Target, a glutaredoxin domain-containing protein from Populus: MDVVNAMIQEKPVVIFTKSSCCMSHSIESLIRGFGANPTIYQLDQLPNGHQIERALVQLGFRQSVPVVFVGQKLVGNERQVMSLHVKNQLVPLLIQAAENDKSNRSEPLNATSYPDRITLFANY

Starting binder, an 84-residue minibinder: SNIYYMLFKLALKAFVTEAGEMGLEPKKAEKLKEKFYNKYMKKFKEADKIKDPKEQEKKYEEILKEINKDWEKLLKEVKKEAAQ

A model of the two together, with the target as the first chain:
């Protein structure tokens, strides 16, 4: 079983990063500002970090961290995330990922699985 | 909507929070943030003058790489200052 595939399951947003990565803090701040709660894997802090890096390469990641998944689909690095944001496409993806995550609902974006437009709109 | 400017500004916004979590006083964190901001905003403004779009984008990417490198040094300085 692919280690990356296992790590992204049942998590609406996943960010693979390293502890000193400046651009990962940018992306985390943006996503949290929309009311989402990303799962952060710091590869330099994980004993199997090299295995995970190799698996990311096999999935098409060719650049350094951050590597961002939304709804179990690879979005890319900070530039692809920001491109989606300026096109008004990031927030709908975050909503879709949160709605599809029945088994791993944290304290909600909304208690009803229905995202509160006001909470997500605040940074738009 | 220059994504390179936005990424830089988002990182600086997060910096003050991270520095506070590391124990650095807010006024010291703001001073370091302002110095870092002024340095790189100057570089972005010079890059804005590049007329060839492909060369301009390469320059923006170079600036981001330099920001990442300086960011590591900045966090080490914060850790030292907060530990004192």
């Amino acid at each position: 079983m692919d280690v990356v595939n296992a790590m992204i399951q049942e998590k609406p947003v996943v960010i693979f990063t390293k502890s000193s990565c400046c651009m990962s803090h940018s992306i985390e701040s943006l996503i949290r500002g929309f009311g989402a709660n990303p799962t952060i894997y710091q590869l330099d802090q994980l004993p199997n970090g090299h295995q995970i890096e190799r698996a990311l390469v096999q999935l098409g990641f060719r650049q350094s961290v951050p590597v961002v998944f939304v709804g179990q689909k690879l979005v890319g690095n900070e530039r692809q995330v920001m491109s989606l944001h300026v096109k008004n496409q990031l927030v709908p993806l975050l909503i879709q990922a949160a709605e599809n995550d029945k088994s791993n609902r944290s304290e909600p974006l909304n208690a009803t699985s229905y995202p509160d437009r006001i909470t997500l709109f605040a940074n738009y | 909507s220059n994504i390179y400017y936005m990424l830089f500004k988002l990182a600086l916004k997060a910096f003050v929070t991270e520095a506070g979590e590391m124990g650095l006083e807010p006024k010291k964190a703001e001073k370091l943030k302002e110095k870092f901001y002024n340095k790189y905003m100057k570089k972005f403004k010079e890059a804005d003058k590049i007329k060839d779009p492909k060369e301009q984008e390469k320059k923006y990417e170079e600036i981001l790489k330099e920001i990442n490198k300086d960011w590591e040094k900045l966090l080490k300085e914060v850790k030292k200052e907060a530990a004192q």

The site on the target comprised the loop residues Ser20 and Cys21, a helical stretch (Cys22, Met23, His25, Ser26, Ile27, Ser29, Leu30) and a further helical patch (Glu78, Arg79, Met82, His85, Val86). The binder faced it with its first and third helices. All structures and binding outcomes here were computed, not measured. Each variant made a single swap in the best design so far and was compared with that design.

## Variant 1: p.Leu10Asn

Leu10, in the binder's first helix, rested against the target's Ser26, Leu30 and Met82. The predicted affinity with p.Leu10Asn was essentially unaltered, and the swap was not kept. Asn10 touched only Ser26, and the binder's Ala11 lost its backbone hydrogen bond to that serine. Leucine's hydrophobic contacts here seemed dispensable.

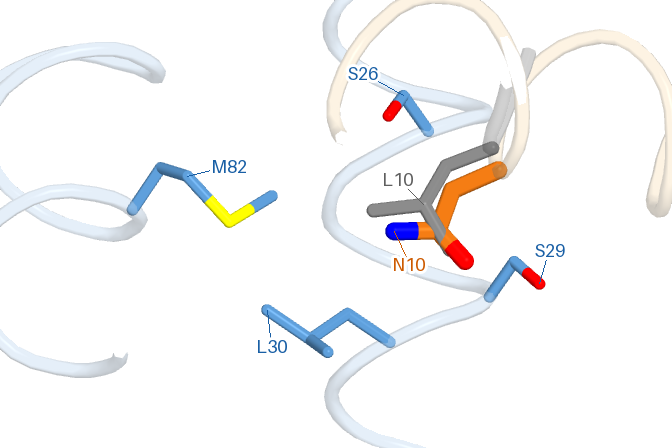
The p.Leu10Asn swap near target Ser26, Leu30 and Met82, with the old side chain gray, the new one orange and target residues blue. In every panel, a dashed line is a polar contact in that particular model; the text goes by what most predictions agree on, which may be fewer bonds.

## Variant 2: p.Leu7Gly

Leu7, also in the first helix, lay against the target's Met23, Glu78 and Met82, and its backbone hydrogen-bonded to Ser26. Introducing p.Leu7Gly sharply lowered the predicted affinity, so Leu7 stayed. The model could not place this variant reliably. Glycine probably left a hydrophobic space between the methionines empty, and may also have loosened the helix.

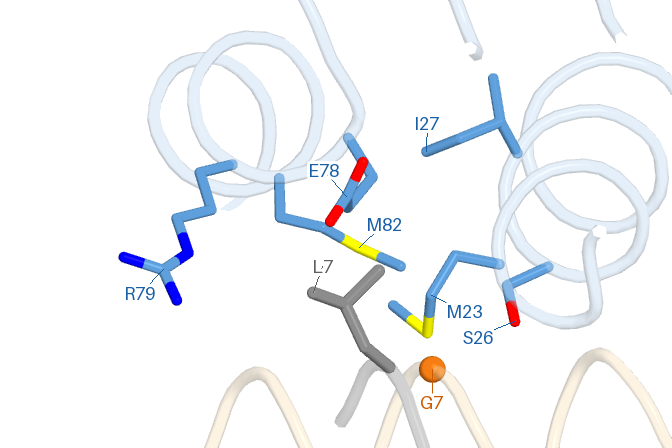
The p.Leu7Gly swap near target Met23, Ser26, Glu78 and Met82.

## Variant 3: p.Asn68Val

Asn68, in the binder's third helix, hydrogen-bonded to the backbone of the target's Cys22. Taken on its own, p.Asn68Val appeared to disfavor binding in the model, and it was dropped. No dependable binding geometry emerged. Valine's side chain cannot form hydrogen bonds, so losing the link to the target backbone was a likely cause.

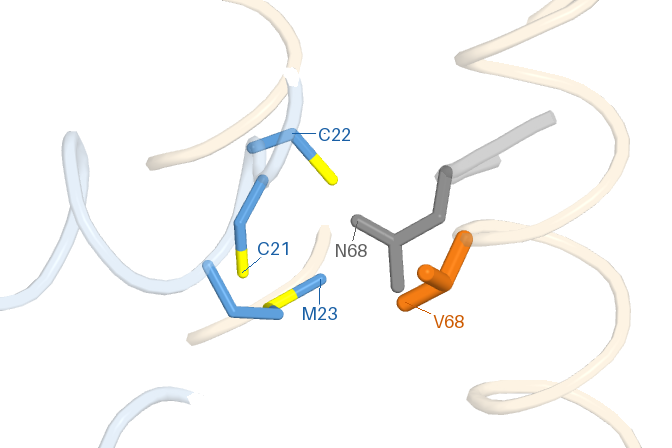
The p.Asn68Val swap near target Cys21, Cys22 and Met23.

## Variant 4: p.Asn68His

This swap put an imidazole ring in place of the Asn68 amide that bonded to the target's Cys22 backbone. With p.Asn68His, the binder was predicted to bind more loosely, and Asn68 was retained. Its placement was again uncertain. Histidine can hydrogen-bond, but its rigid ring perhaps could not present a polar atom at the required angle.

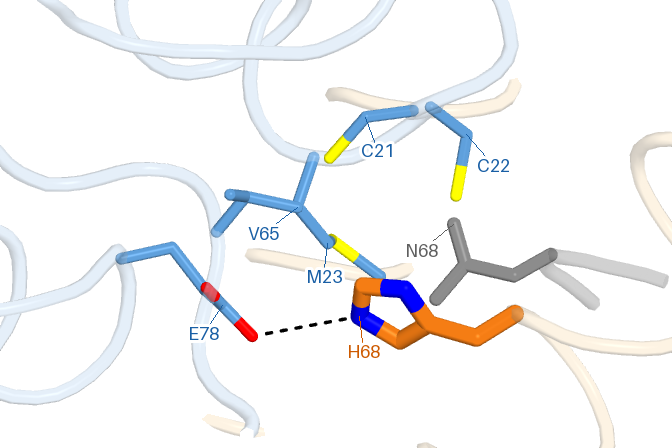
The p.Asn68His swap near target Cys21, Cys22, Met23 and Glu78.

## Variant 5: p.Leu7Arg

Arginine replaced the binder's Leu7, which contacted the target's Met23, Ser26, Glu78 and Met82. Predicted affinity for p.Leu7Arg was severely compromised, and the swap was discarded. The complex had no trustworthy arrangement. Although Glu78 offered an opposite charge, a long, charged side chain probably fitted poorly between the methionines.

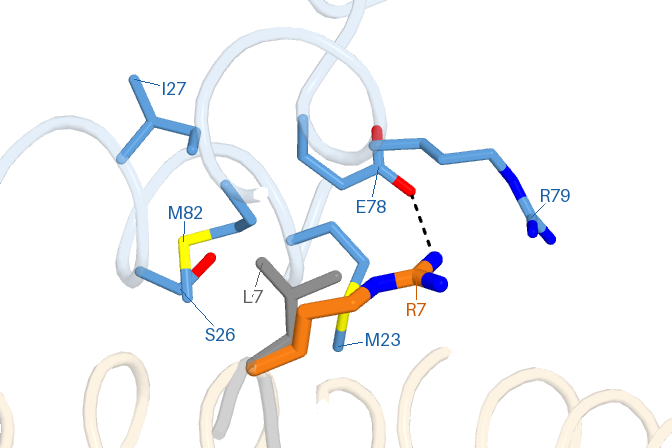
The p.Leu7Arg swap near target Met23, Glu78, Arg79 and Met82.

## Variant 6: p.Leu10Trp

A large aromatic side chain replaced the binder's Leu10, which touched the target's Ser26, Leu30 and Met82. Introducing p.Leu10Trp kept the predicted affinity about level, and Leu10 remained. Trp10 held on to Ser26 and Leu30 while trading Met82 for Ser29. With both asparagine and tryptophan tolerated, this position seemed roomy and undemanding.

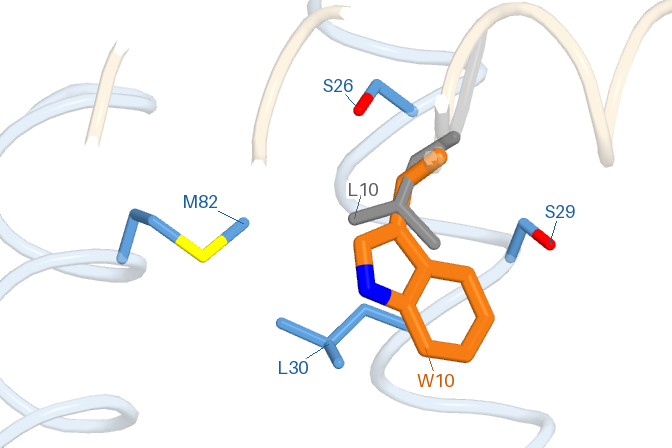
The p.Leu10Trp swap near target Ser26, Ser29, Leu30 and Met82.

## Variant 7: p.Ile3Leu

Ile3, near the start of the binder's first helix, nestled against the target's Arg79, Met82 and Val86. By itself, p.Ile3Leu appeared to weaken modelled binding, and it was not adopted. The variant's position on the target was unresolved. Leucine matches isoleucine in size and hydrophobicity but branches farther from the backbone, suggesting that shape mattered on this patch.

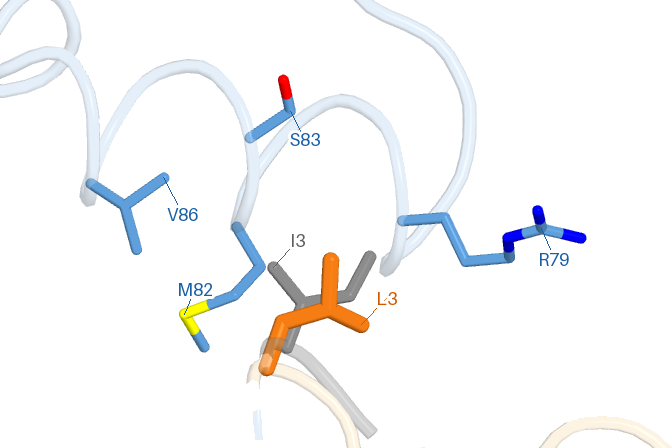
The p.Ile3Leu swap near target Arg79, Met82 and Val86.

## Variant 8: p.Leu7Pro

Proline replaced the binder's Leu7, which sat among the target's Met23, Glu78 and Met82 and bonded through its backbone to Ser26. Carrying p.Leu7Pro, the binder was expected to bind far more loosely, so Leu7 stayed. No reliable complex was obtained. Like glycine and arginine, proline probably failed to reproduce leucine's hydrophobic fit, and it also tends to distort helices.

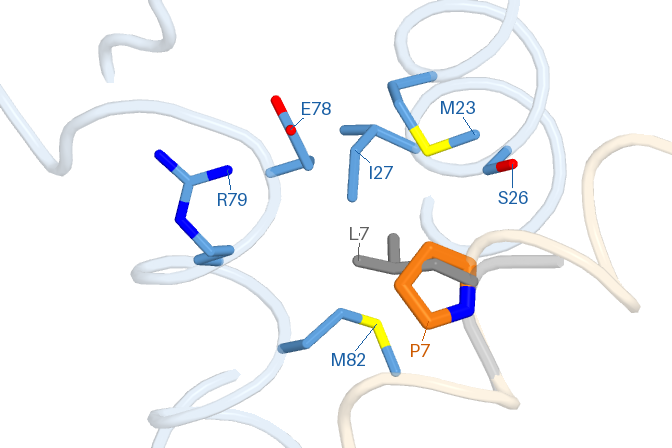
The p.Leu7Pro swap, laid onto the earlier design's pose, near target Met23, Ser26, Glu78 and Met82.

## Variant 9: p.Glu72Lys

Glu72, in the binder's third helix, touched and hydrogen-bonded to the target's Ser20. Computed affinity was about the same with p.Glu72Lys, which was not carried forward. Lys72 made no lasting contact with the target. The original bond apparently contributed little, as is common when water competes for exposed polar groups.

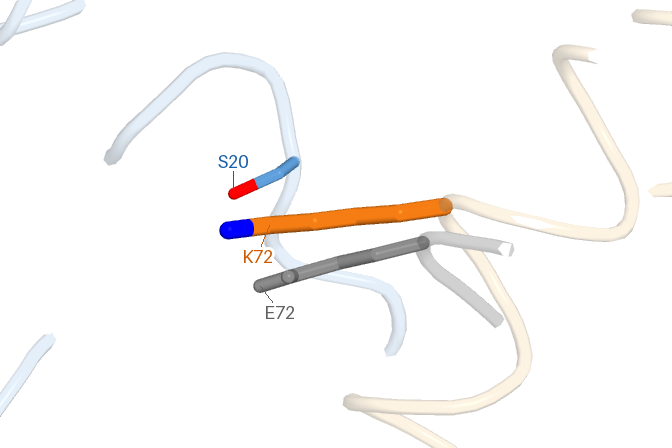
The p.Glu72Lys swap near target Ser20.

## Variant 10: p.Asn68Gln

This swap lengthened the binder's Asn68, the partner of the target's Cys22 backbone, by a methylene group. Introducing p.Asn68Gln raised the predicted affinity, and the variant became the best design so far. Gln68 hydrogen-bonded to the backbones of both Ser20 and Cys22, while the binder's Leu10 lost contact with the target's Met82. Unlike valine and histidine, glutamine preserved the amide, and its extra reach probably let it engage the loop as well.

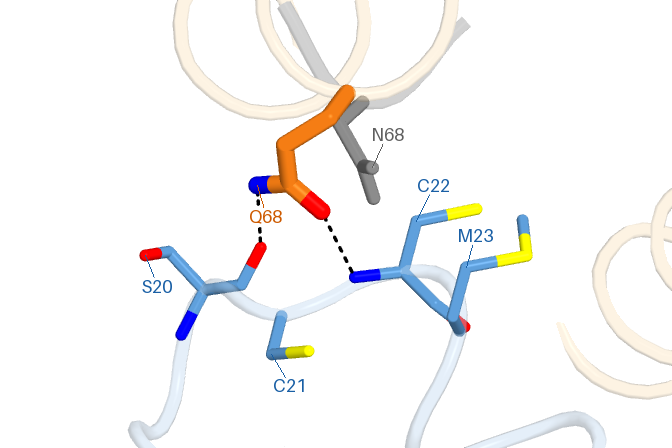
The p.Asn68Gln swap near target Ser20, Cys21, Cys22 and Met23.

## Variant 11: p.Ala14Thr

Ala14, in the binder's first helix, had touched the target's His25 at the start but had no consistent contact in the best design so far. Taken alone, p.Ala14Thr appeared to favor binding in the model, and it was kept alongside Gln68. Thr14 only grazed the target's Ser29. So light a contact did not readily explain the gain.

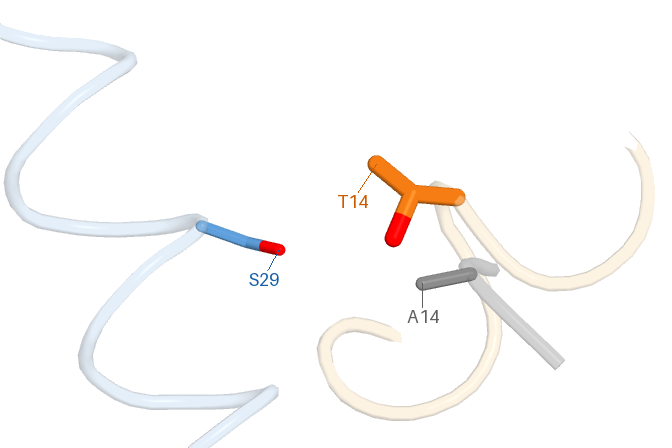
The p.Ala14Thr swap near target Ser29.

## Variant 12: p.Leu75Phe

Leu75, in the binder's third helix, brushed the target's Ser19 and Ser20. With p.Leu75Phe in place, the binder was predicted to hold the target more loosely, and the swap was dropped. Phe75 had no persistent target contact. The loss of such faint contacts was a weak explanation, and the bulkier ring may instead have disturbed the binder's own packing.

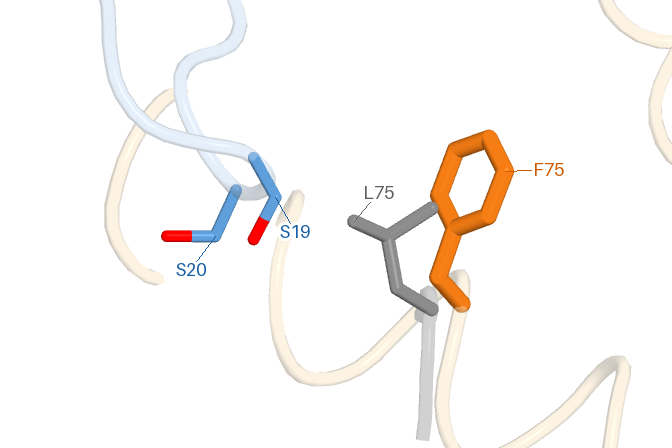
The p.Leu75Phe swap near target Ser19 and Ser20.

## Variant 13: p.Tyr5Phe

Tyr5, in the binder's first helix, made no regular contact with the target. Predicted affinity improved with p.Tyr5Phe, which joined Thr14 and Gln68 in the best design so far. Phe5 also stayed clear of the target, but the binder's Leu10 gained a backbone hydrogen bond to the target's Ser29. Removing the hydroxyl may have subtly reseated the helix, although any such effect was indirect.

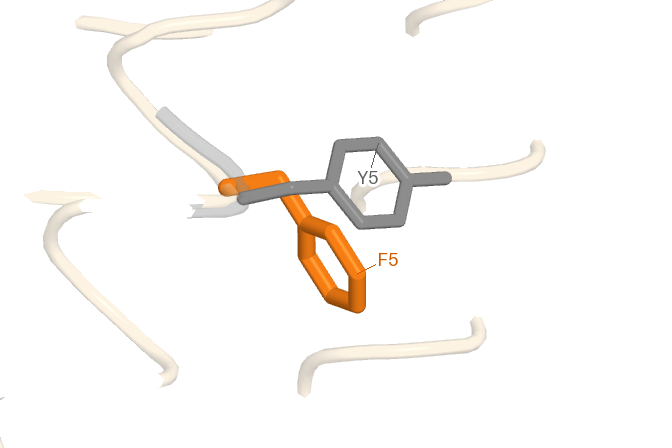
The p.Tyr5Phe swap, with no target residue close enough to be drawn.

## Variant 14: p.Thr14Arg

The binder's Thr14 made only glancing contact with the target's Ser29. Introducing p.Thr14Arg left the expected affinity roughly where it was, and Thr14 stayed. Arg14 leaned on Ser29 and formed a salt bridge with the target's Glu28, but also came close to the target's Arg32. Attraction and repulsion may have cancelled, leaving no advantage over threonine.

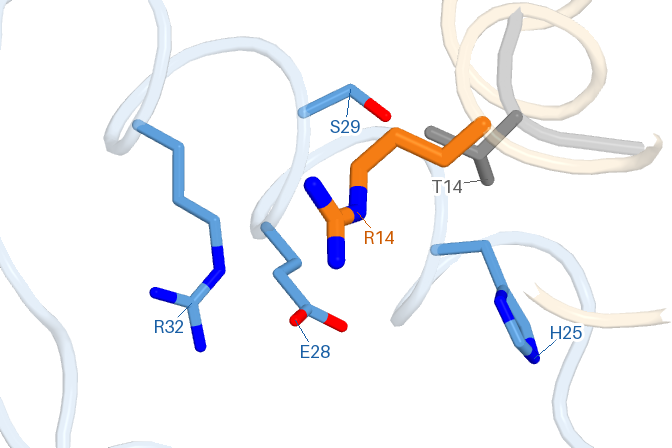
The p.Thr14Arg swap near target Glu28, Ser29 and Arg32.

## Variant 15: p.Gln68Ile

The binder's Gln68 hydrogen-bonded to the target backbone at Ser20 and Cys22. On its own, p.Gln68Ile appeared to disfavor modelled binding strongly, and it was rejected. Ile68 lay against the target's Met23 instead. The binder's Leu10 lost its bond to Ser29 and its contact with Leu30, and the binder's Lys13 came away from Ser29. As with valine, a hydrophobic side chain seemed unable to replace the amide, whose bonds may have helped seat the whole binder.

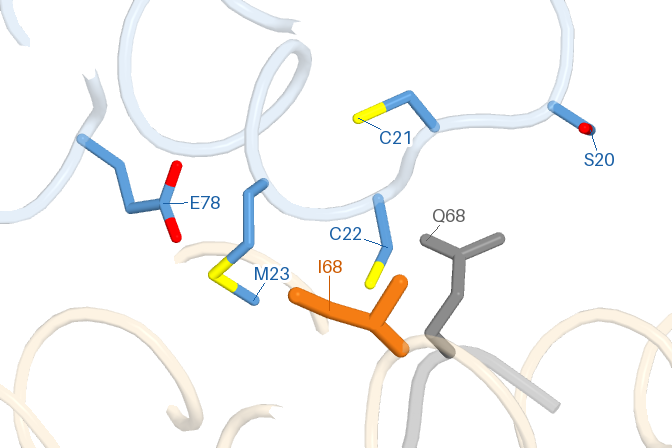
The p.Gln68Ile swap near target Ser20, Cys22 and Met23.

## Variant 16: p.Trp71Tyr

Trp71, in the binder's third helix, covered the target's Cys22 and His25. With p.Trp71Tyr, the binder was predicted to bind less tightly, so Trp71 remained. Tyr71 touched Ser20, Cys22 and His25 and hydrogen-bonded to His25, while the binder's Ala11 gained contact with Cys22. However, the binder's Leu10 and Lys13 both lost their links to the target's Ser29. The smaller ring may have shifted the binder at a cost that the new contacts did not repay.

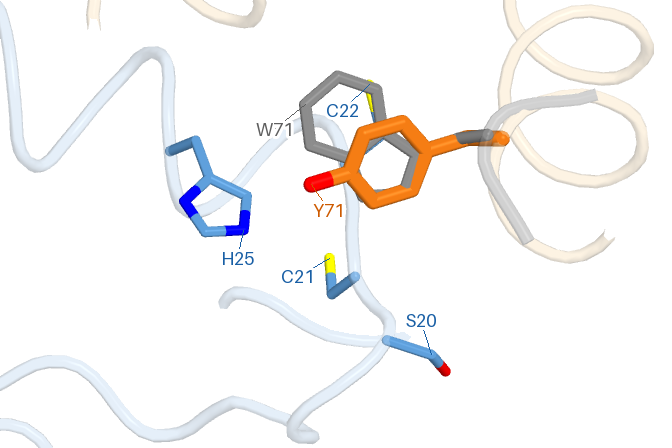
The p.Trp71Tyr swap near target Ser20, Cys22 and His25.

## Variant 17: p.Gln68Lys

Lysine replaced the binder's Gln68, whose amide linked the target's Ser20 and Cys22 backbones. Predicted affinity for p.Gln68Lys was heavily compromised, and Gln68 was retained. Lys68 touched the target's Met23 and formed a salt bridge with Glu78, but the backbone bonds were gone. The binder's Leu10 and Lys13 lost hold of the target's Ser29, and its Trp71 left His25. Length and charge apparently could not substitute for an amide, which can both donate and accept hydrogen bonds.

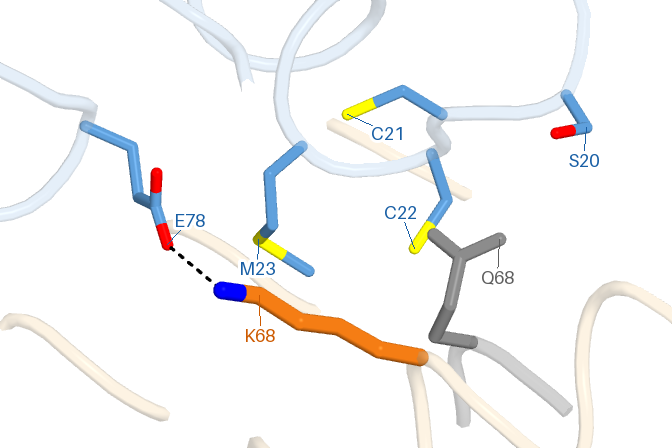
The p.Gln68Lys swap near target Ser20, Cys22, Met23 and Glu78.

## Variant 18: p.Lys73Glu

Lys73, in the binder's third helix, had no sustained target contact. Introducing p.Lys73Glu kept the computed affinity about the same, and the swap was not adopted. Glu73 was likewise out of contact, although the binder's Lys13 no longer touched the target's Ser29. The reversed charge probably lay too far from the interface to matter.

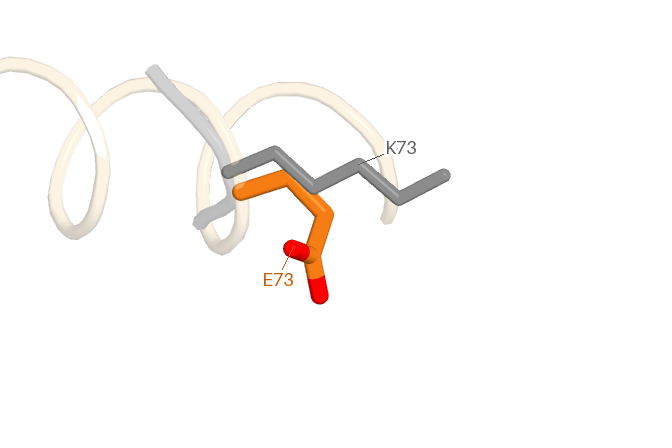
The p.Lys73Glu swap, with no target residue near enough to be drawn.

## Variant 19: p.Lys76Glu

Lys76, farther along the same binder helix, also formed no stable contact with the target. Taken on its own, p.Lys76Glu appeared binding-neutral in the model, and Lys76 stayed. Glu76 did not engage the target either, suggesting that charge at this position had little influence.

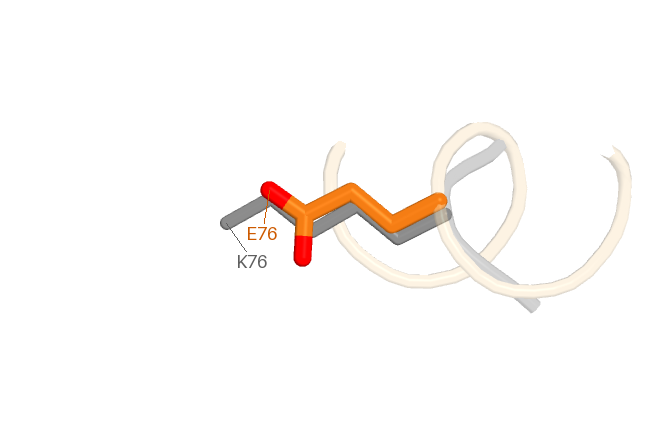
The p.Lys76Glu swap, with no target residue within drawing range.

## The final design

The best design overall was variant 13, carrying p.Tyr5Phe, p.Ala14Thr and p.Asn68Gln. It was predicted to bind far better than the starting binder, and its interface was modelled with confidence.

Final binder: SNIYFMLFKLALKTFVTEAGEMGLEPKKAEKLKEKFYNKYMKKFKEADKIKDPKEQEKKYEEILKEIQKDWEKLLKEVKKEAAQ

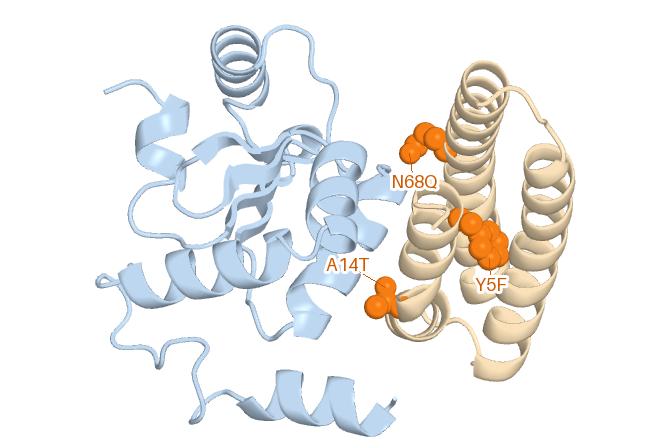
The whole final complex, with the target pale blue, the binder pale orange and the side chains that differ from the start as orange spheres.

## What this target wants from a binder

The predictions favored closely fitted hydrophobic side chains on the binder's first helix: leucine at position 7 against the target's Met23 and Met82, and isoleucine at position 3 against Met82 and Val86. On the third helix, they favored an amide at position 68, preferably glutamine, bonding to the target backbone at Ser20 and Cys22, with tryptophan at position 71 over Cys22 and His25. Phe5 and Thr14 also helped in the model, for less clear reasons.

The final interface further paired the binder's Tyr4 and Glu61 with the target's Arg79, Met6 with Met82 and Val86, Ala11 with Ser26, Glu18 with His25, and Leu64 with Met23. None of these binder positions was varied, so their importance remained untested.

The predictions argued against glycine, proline or arginine at binder position 7, and against valine, isoleucine, histidine or lysine at 68. Even the conservative choices of leucine at 3 and tyrosine at 71 were disfavored, as was phenylalanine at 75. Positions 10, 72, 73 and 76 tolerated the swaps tried. New salt bridges brought no predicted gain, whether beside a like charge or at the expense of the backbone bonds made by Gln68.